Fitting a nanobody to a GatB/YqeY domain protein

The starting design is a nanobody of 112 residues that sits against a mostly helical surface of its target, a GatB/YqeY domain-containing protein from the Microgenomates group.

Target sequence: MLIEKVRTDLYQATKARDLPRVRALRMLISSLEYLEKRGSQVTTEDEMAAVKLEIKKRKEAIEAFGQVGEQERVKDEEDEMKVLMEYMPEQVGEDEVRKVVKEVVGEAGEGVNKGMVIGKVIGKIGKEKVDGNLVARIVNELVK

Starting nanobody: EVQLVESGGGLVQAGGSLRLSCVASGISASDIDVAWYRQPPGNERDWVATIILDLTPYADSVKGRFTVSRDNAKNTLYLQMNSLEPEDTATYYCWDILREIWGQGTLVTVSS

Modelled complex:
């Protein structure tokens, strides 16, 4: 269970006085505990969605604090986001996305719908391993 | 608004004991994670102990002498200080880890 790994890491971070890590992991534990309380079996996709949500909150805070010039707060949020990203699977880069787009287009033949290609590419790579905006951009470049 | 108020400081003889309180308002003590810090005269704030979830790490200088605890019925977090030494003389603060809110502090003086 991801929550048990996160609790272990929180203990170590607290002993080390690694405050950005403590804050990030404490927030993630709260999100994971909420999932367990809803009564449904928690899946790996649910756990990854919780991690992604916490990362998104940090990105939104970075943008908001940046707009008002609170650079110390931006640094804090960036440090917390780095911690959360350690719990995401390794992300697929642009070159691999291009390769998979070409494979999907080749398999589908001519006249394929861009939306269909995007969906199939994300399905082949794994939703949690790739940025959907990156896929869409590359599909637009390669499919007319 | 979340606020933390420390109390329980005072003058105590070396070898004595003192219990500091950190009373939370605007949020339940069960939802607050606190670190205790102290600032000796003329020095920077030093970490003392933390209570986060059920985890209670301590600085080496206080381990075995100080204990942190939570009393949800009183909405209070405690620092129990035993076997006090003159080097423990400082202003003691509780600090909300997630909200980054300090209390006002309470002075502890340990005399020889």
């Amino acid at each position: 269970m991801l929550i048990e790994k996160v609790r272990t890491d929180l203990y170590q971070a607290t002993k080390a006085r690694d405050l950005p890590r403590v804050r990030a992991l404490r927030m993630l534990i709260s999100s994971l505990e909420y999932l367990e309380k809803r009564g449904s079996q928690v899946t790996t996709e649910d756990e990854m969605a919780a991690v992604k949500l916490e990362i998104k909150k940090r990105k939104e805070a970075i943008e908001a604090f940046g707009q008002v010039g609170e650079q110390e707060r931006v640094k804090d949020e960036e440090d917390e986001m780095k911690v959360l990203m350690e719990y995401m699977p390794e992300q697929v880069g642009e070159d691999e996305v291009r390769k998979v787009v070409k494979e999907v287009v080749g398999e589908a033949g001519e006249g394929v719908n861009k939306g269909m290609v995007i969906g199939k590419v994300i399905g082949k790579i794994g939703k949690e391993k790739v940025d959907g905006n990156l896929v869409a951009r590359i599909v637009n470049e390669l499919v007319k | 608004e979340v606020q933390l108020v420390e109390s329980g400081g005072g003058l105590v003889q070396a070898g004595g004991s003192l219990r500091l309180s950190c009373v939370a308002s605007g949020i339940s003590a069960s939802d607050i994670d606190v670190a205790w810090y102290r600032q000796p005269p003329g020095n920077e704030r030093d970490w003392v102990a933390t209570i986060i979830l059920d985890l209670t790490p301590y600085a080496d200088s206080v381990k075995g002498r100080f204990t942190v605890s939570r009393d949800n019925a009183k909405n209070t977090l405690y620092l129990q200080m035993n076997s006090l030494e003159p080097e423990d003389t400082a202003t003691y603060y509780c600090w909300d880890i997630l909200r980054e809110i300090w209390g006002q502090g309470t002075l502890v003086t340990v005399s020889s």

Numbering runs sequentially along each chain and follows no antibody scheme. In the binder's CDR1, D33 forms a salt bridge with target R26. In CDR2, T50, I52, L53, L55 and P57 cover target L10, Y11, T14, R26 and I29, while D54 pairs with target R7. In CDR3, I97, L98 and E100 gather around target R23, and W95 rests on target L19. Framework W47 meets target R17.

All structures and effects here come from computed predictions, with nothing measured. Each step makes replacements in the best design so far, called the reference.

What does L53S+L98K do to complex formation? It is predicted to disfavour it. Binder L53 lies against target R26 and I29, and L98 against target R23 and R26, but the variant has no reliable placement. Lysine beside two arginines may be repelled, though the replacements are not tested separately. The starting design remains the reference.

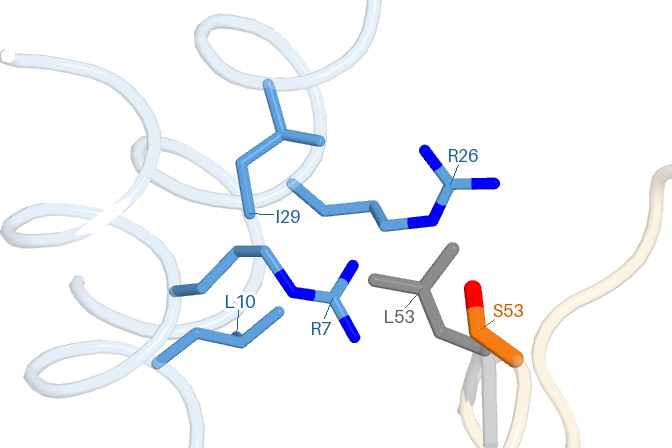
L53S laid onto the earlier pose, with the old side chain gray, the new one orange, and target R7, L10, R26 and I29 blue. Dashes in these pictures mark polar contacts in a single prediction; only those that persist from model to model count as bonds in the text.

How does L53S+D54Q fare against the reference? It is predicted to fare better. Serine gives up target I29 but keeps R26 and gains a hydrogen bond to target E33. Glutamine loses the salt bridge to target R7 and only grazes R7 and E33. The new hydrogen bond may help, as may removing a negative charge near E33. Both replacements carry forward.

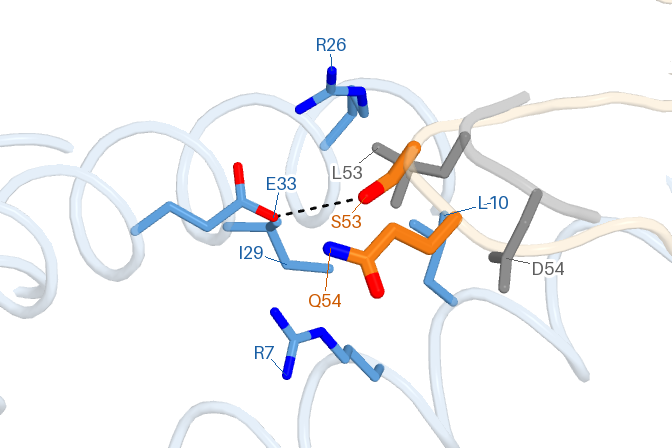
L53S+D54Q beside target R7, R26, I29 and E33.

Does I52M+W95F bind more tightly than the reference? No, predicted binding is far weaker. Binder I52 contacts target L10 and R26, and W95 contacts target L19. The variant cannot be placed with confidence; either the flexible methionine or the smaller ring could loosen the fit.

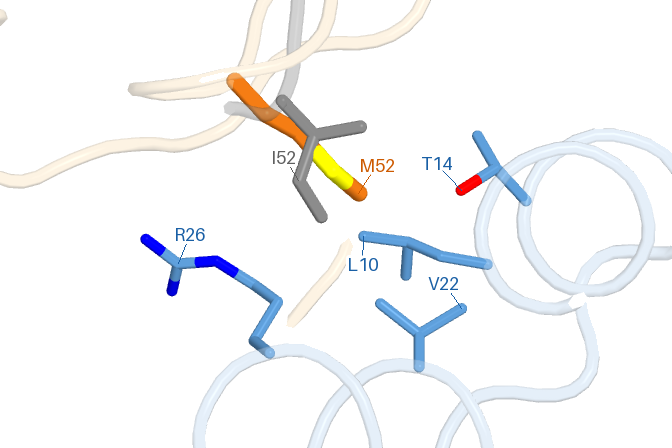
I52M among target L10, T14, V22 and R26.

How would you characterise the impact of L98T on the bound state? The modelled complex is strongly destabilised. Leucine lies along target R23 and R26, whose long side chains offer nonpolar surface as well as charge. Threonine yields no dependable pose and is probably too short and polar to cover them.

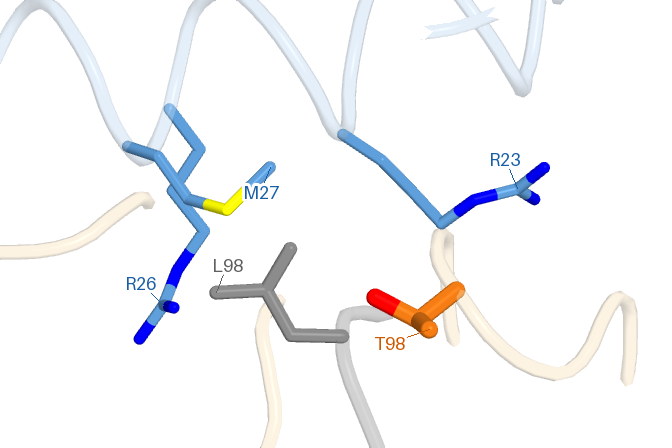
L98T near target R23, R26 and M27.

Is it fair to say that T50L outperforms the reference? No, it is predicted to underperform badly. Binder T50 sits against target T14, and with leucine the pose becomes uncertain. The larger side chain may not fit, or the threonine hydroxyl may matter.

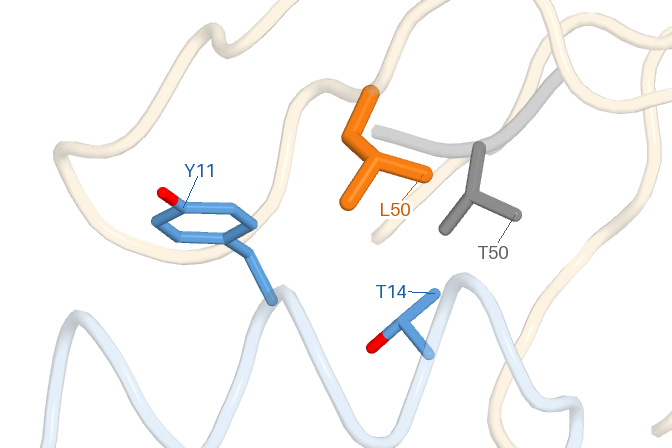
T50L beside target Y11 and T14.

Should S53Y be considered a downgrade? No, it is a predicted upgrade. Tyrosine trades serine's hydrogen bond to target E33 for one to target R7, and lies against target R26, I29 and E33. Binder L55 also gains contact with R7. A broad ring with a polar tip seems to suit this mixed patch, and Y53 joins the reference.

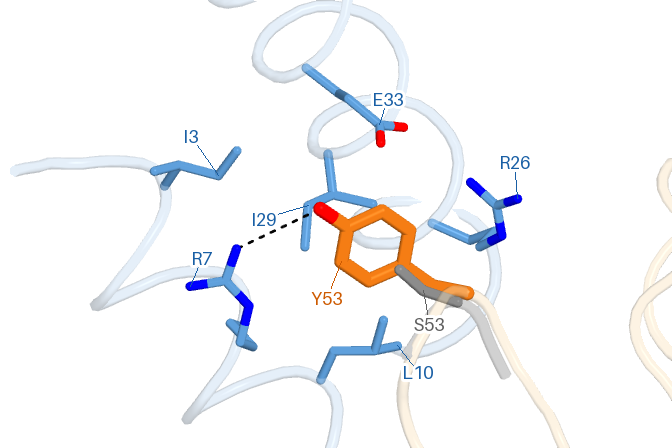
S53Y among target R7, R26, I29 and E33.

What would you predict for complex formation with Y53T? It is computed to be strongly disfavoured, and no trustworthy pose emerges. Threonine presumably cannot reach target R7 or span R26, I29 and E33 as the ring does.

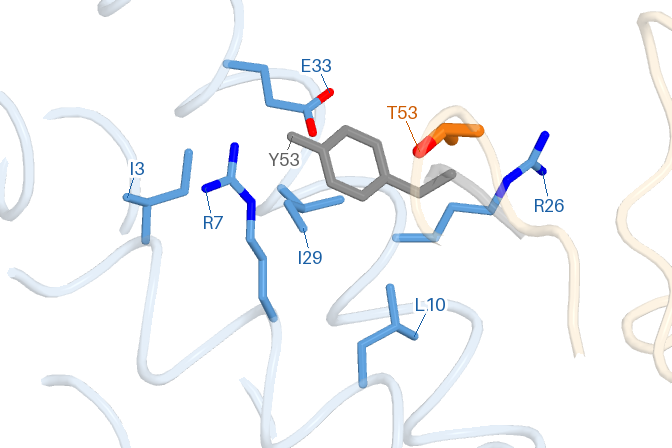
Y53T with target R7, R26, I29 and E33.

How does L55I+Y58R compare with the reference? It fares far worse in the prediction. Binder L55 nestles against target R7, L10 and Y11, while Y58 only brushes target K15. Isoleucine's different branching could spoil the fit, or arginine could repel K15, but without a credible pose the cause stays open.

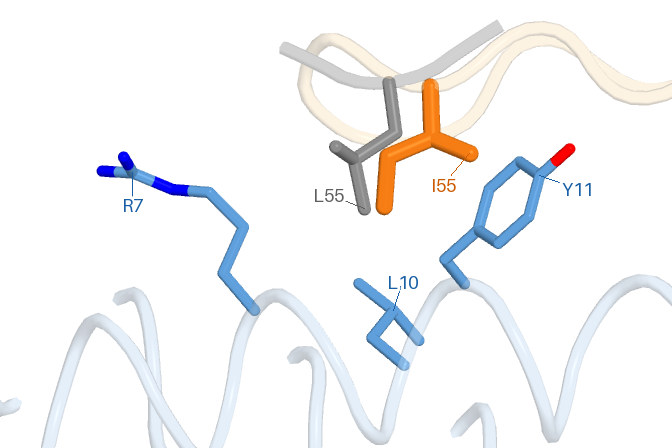
L55I beside target R7, L10 and Y11.

Does I97Y+E100I hold the target more tightly? No, binding is expected to be much weaker. Both original residues grip target R23, I97 by a backbone hydrogen bond and E100 by a salt bridge. Isoleucine cannot supply that charge, and tyrosine might shift the loop. The variant's placement is too uncertain to confirm either idea.

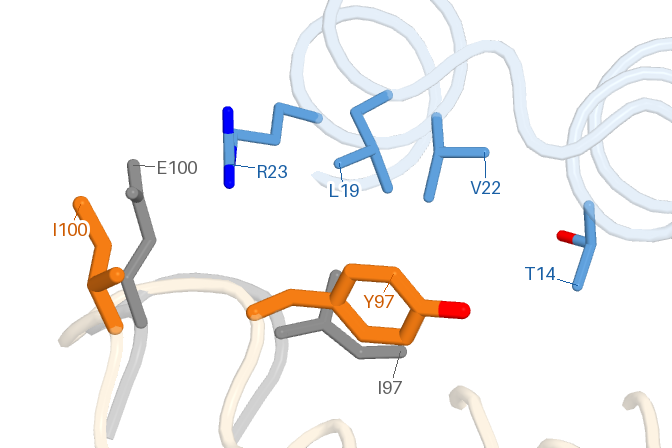
I97Y+E100I laid onto the earlier pose, near target L19, V22 and R23.

What impact does W95R+L98F have on the bound state? Its predicted stability is about unaltered. Arginine loses tryptophan's contact with target L19 and sits near the like charge of target R17. Phenylalanine covers target L19, V22, R23 and R26, where the reference's leucine meets only R23. Binder I52 also loses its packing against target L10, and E100 against R23. Gains and losses may cancel, and the reference stays.

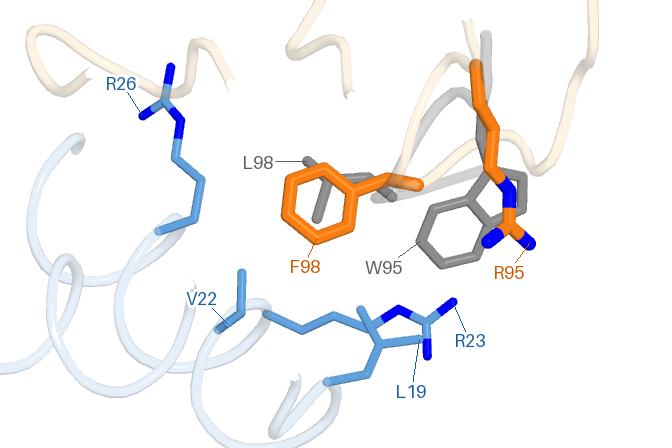
W95R+L98F beside target L19, V22, R23 and R26.

Is it correct that Y53W+L98F outperforms the reference? Yes, it is predicted to do so. Tryptophan lies against target R7, R26, I29 and E33, and hydrogen-bonds to E33 in place of R7. Phenylalanine extends leucine's contact with target R23 to R26 and M27. Binder Q54 gains a hydrogen bond to target E33, while I52 leaves target L10. Broader aromatic coverage plausibly helps, though neither replacement can take sole credit. Both carry forward.

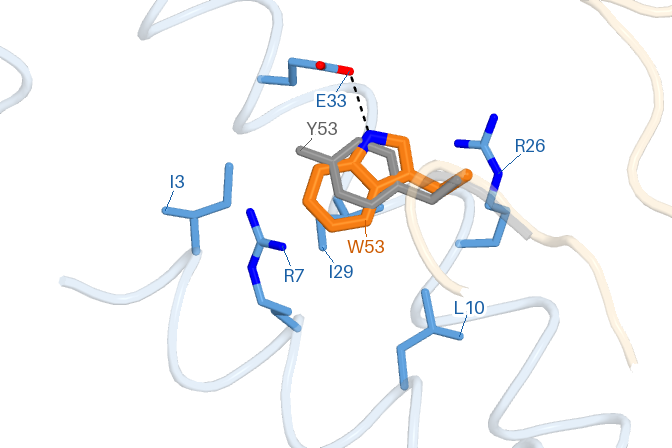
Y53W among target R7, R26, I29 and E33.

Is the binder replacement D33E a downgrade? Yes, a large one by prediction. Aspartate rests against target R26 and pairs with its charge. Glutamate keeps the negative charge yet gives no reliable pose, suggesting that this salt bridge has little room for an extra carbon.

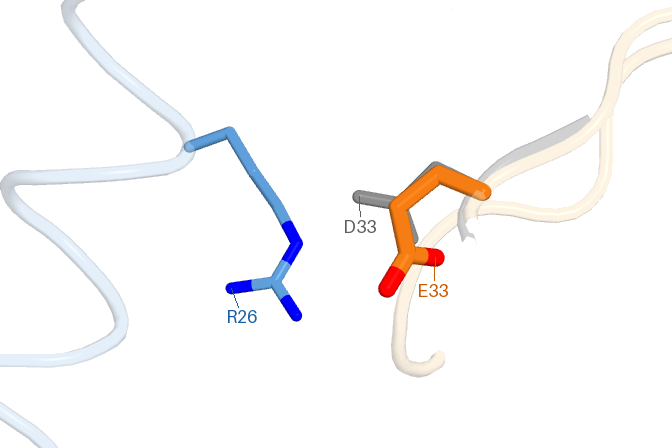
D33E laid onto the earlier pose beside target R26.

How does L55T+F98S affect complex formation? It is predicted to disfavour it heavily. Binder L55 covers target R7, L10 and Y11, and F98 covers target R23, R26 and M27. The variant's position is unresolved, but smaller polar side chains probably sacrifice packing at one or both patches.

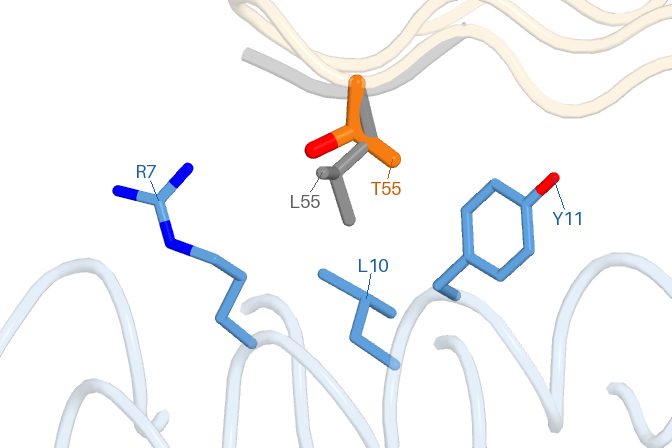
L55T laid onto the earlier pose near target R7, L10 and Y11.

How does W95L fare? Far worse, according to the prediction. Tryptophan leans on target L19, and leucine, although hydrophobic, gives no convincing pose. Since arginine is tolerated here alongside L98F, reach may matter more than hydrophobicity alone.

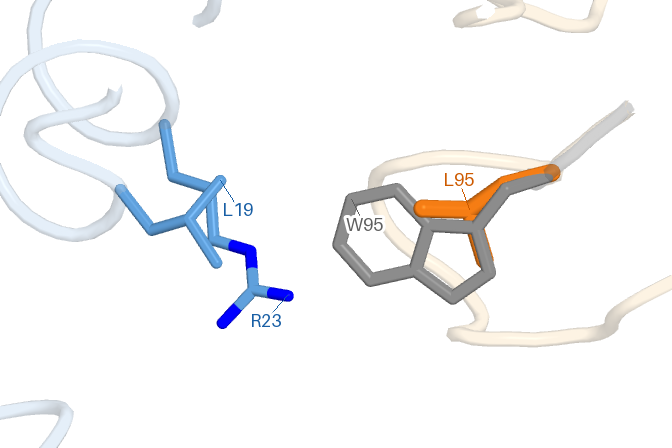
W95L laid onto the earlier pose beside target L19 and R23.

Does Y58H bind more tightly than the reference? No, predicted binding is essentially unchanged. Tyrosine and histidine both merely skim target K15, so there seems little to gain or lose. The reference keeps Y58.

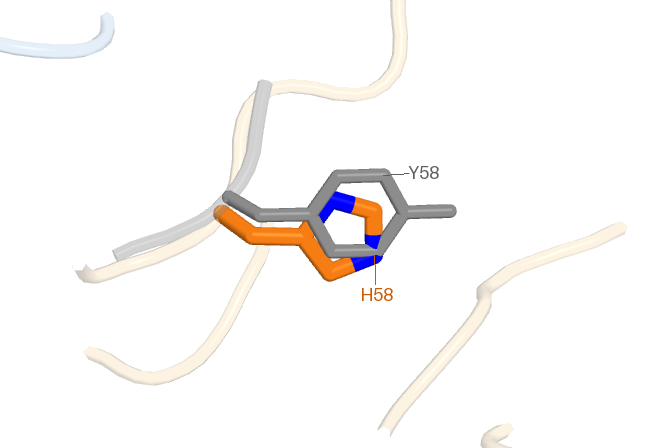
Y58H, with no target residue close enough to draw.

How does the bound state respond to Y58T? It is modelled as about equally stable. Threonine also just brushes target K15, which suggests that the ring contributes little to the interface. The reference again stays.

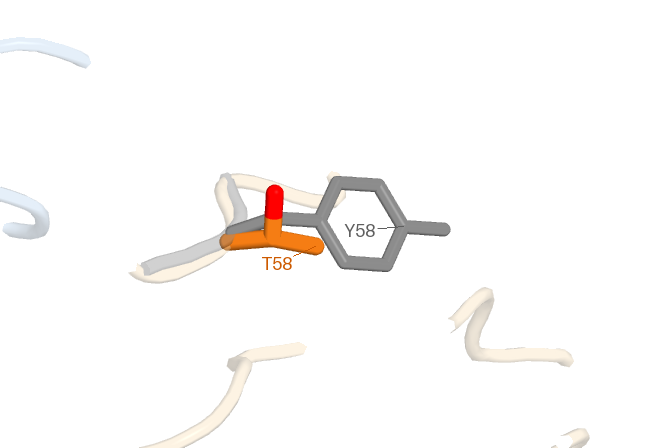
Y58T, with no target residue within drawing range.

Would you say that T50V outperforms the reference? No, it is predicted to fall far short, with no dependable pose. Valine is close to threonine in shape, so bulk alone cannot explain both this result and T50L. The hydroxyl may matter, although the packing against target T14 does not show why.

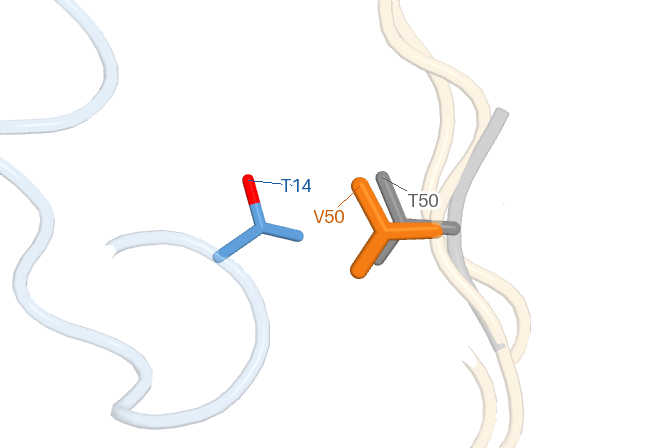
T50V laid onto the earlier pose beside target T14.

Should D33G count as a downgrade? Yes, the predicted loss is large. Glycine has no side chain to pair with target R26, and the variant cannot be placed reliably. Together with D33E, this suggests that both charge and length matter.

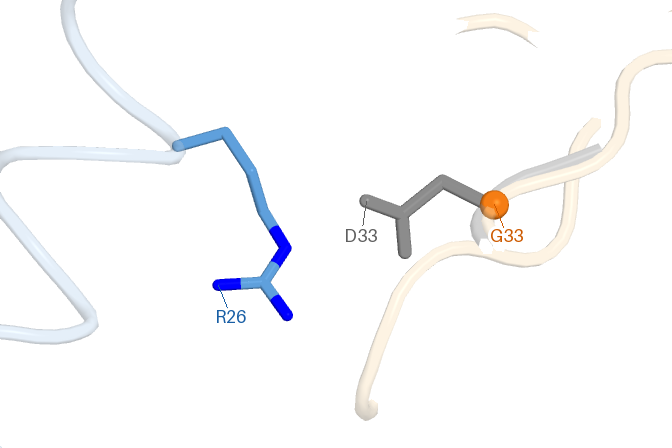
D33G laid onto the earlier pose near target R26.

The best design overall carries L53W+D54Q+L98F relative to the start. It is predicted to be far better than the starting design, and its modelled interface is moderately confident.

Final nanobody: EVQLVESGGGLVQAGGSLRLSCVASGISASDIDVAWYRQPPGNERDWVATIIWQLTPYADSVKGRFTVSRDNAKNTLYLQMNSLEPEDTATYYCWDIFREIWGQGTLVTVSS

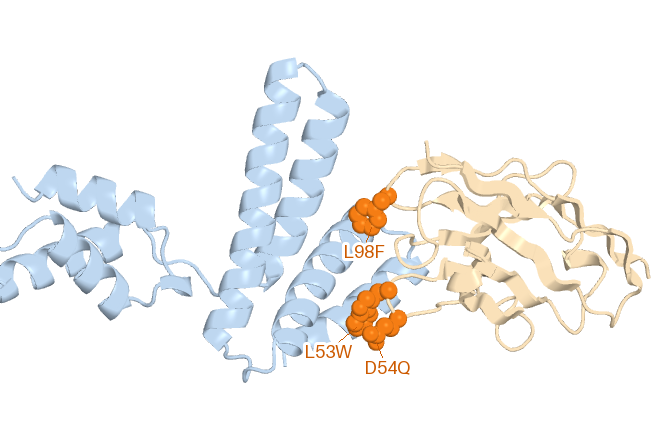
The whole final complex, with the target pale blue, the binder pale orange, and the side chains of L53W+D54Q+L98F as orange spheres.

Against this target, the predictions favour aromatic side chains laid over its arginine-rich helical surface. Binder position 53 does best with a large ring that can hydrogen-bond, facing target R7, R26, I29 and E33. Position 98 suits a large hydrophobic residue over target R23, R26 and M27, and neutral Q54 can hydrogen-bond to target E33. The benefits of W53, Q54 and F98, however, are each seen only in paired replacements.

The predictions also favour keeping the binder's short acidic D33 against target R26, T50 against target T14 and W95 against target L19. Paired steps give less direct support for hydrophobic I52 and L55, and for I97 and acidic E100 at target R23. Binder position 58 tolerates both alternatives tried. The changes to avoid in the binder are small polar residues at 98, threonine at 53, leucine or valine at 50, leucine at 95, and lengthening or removing the side chain of D33.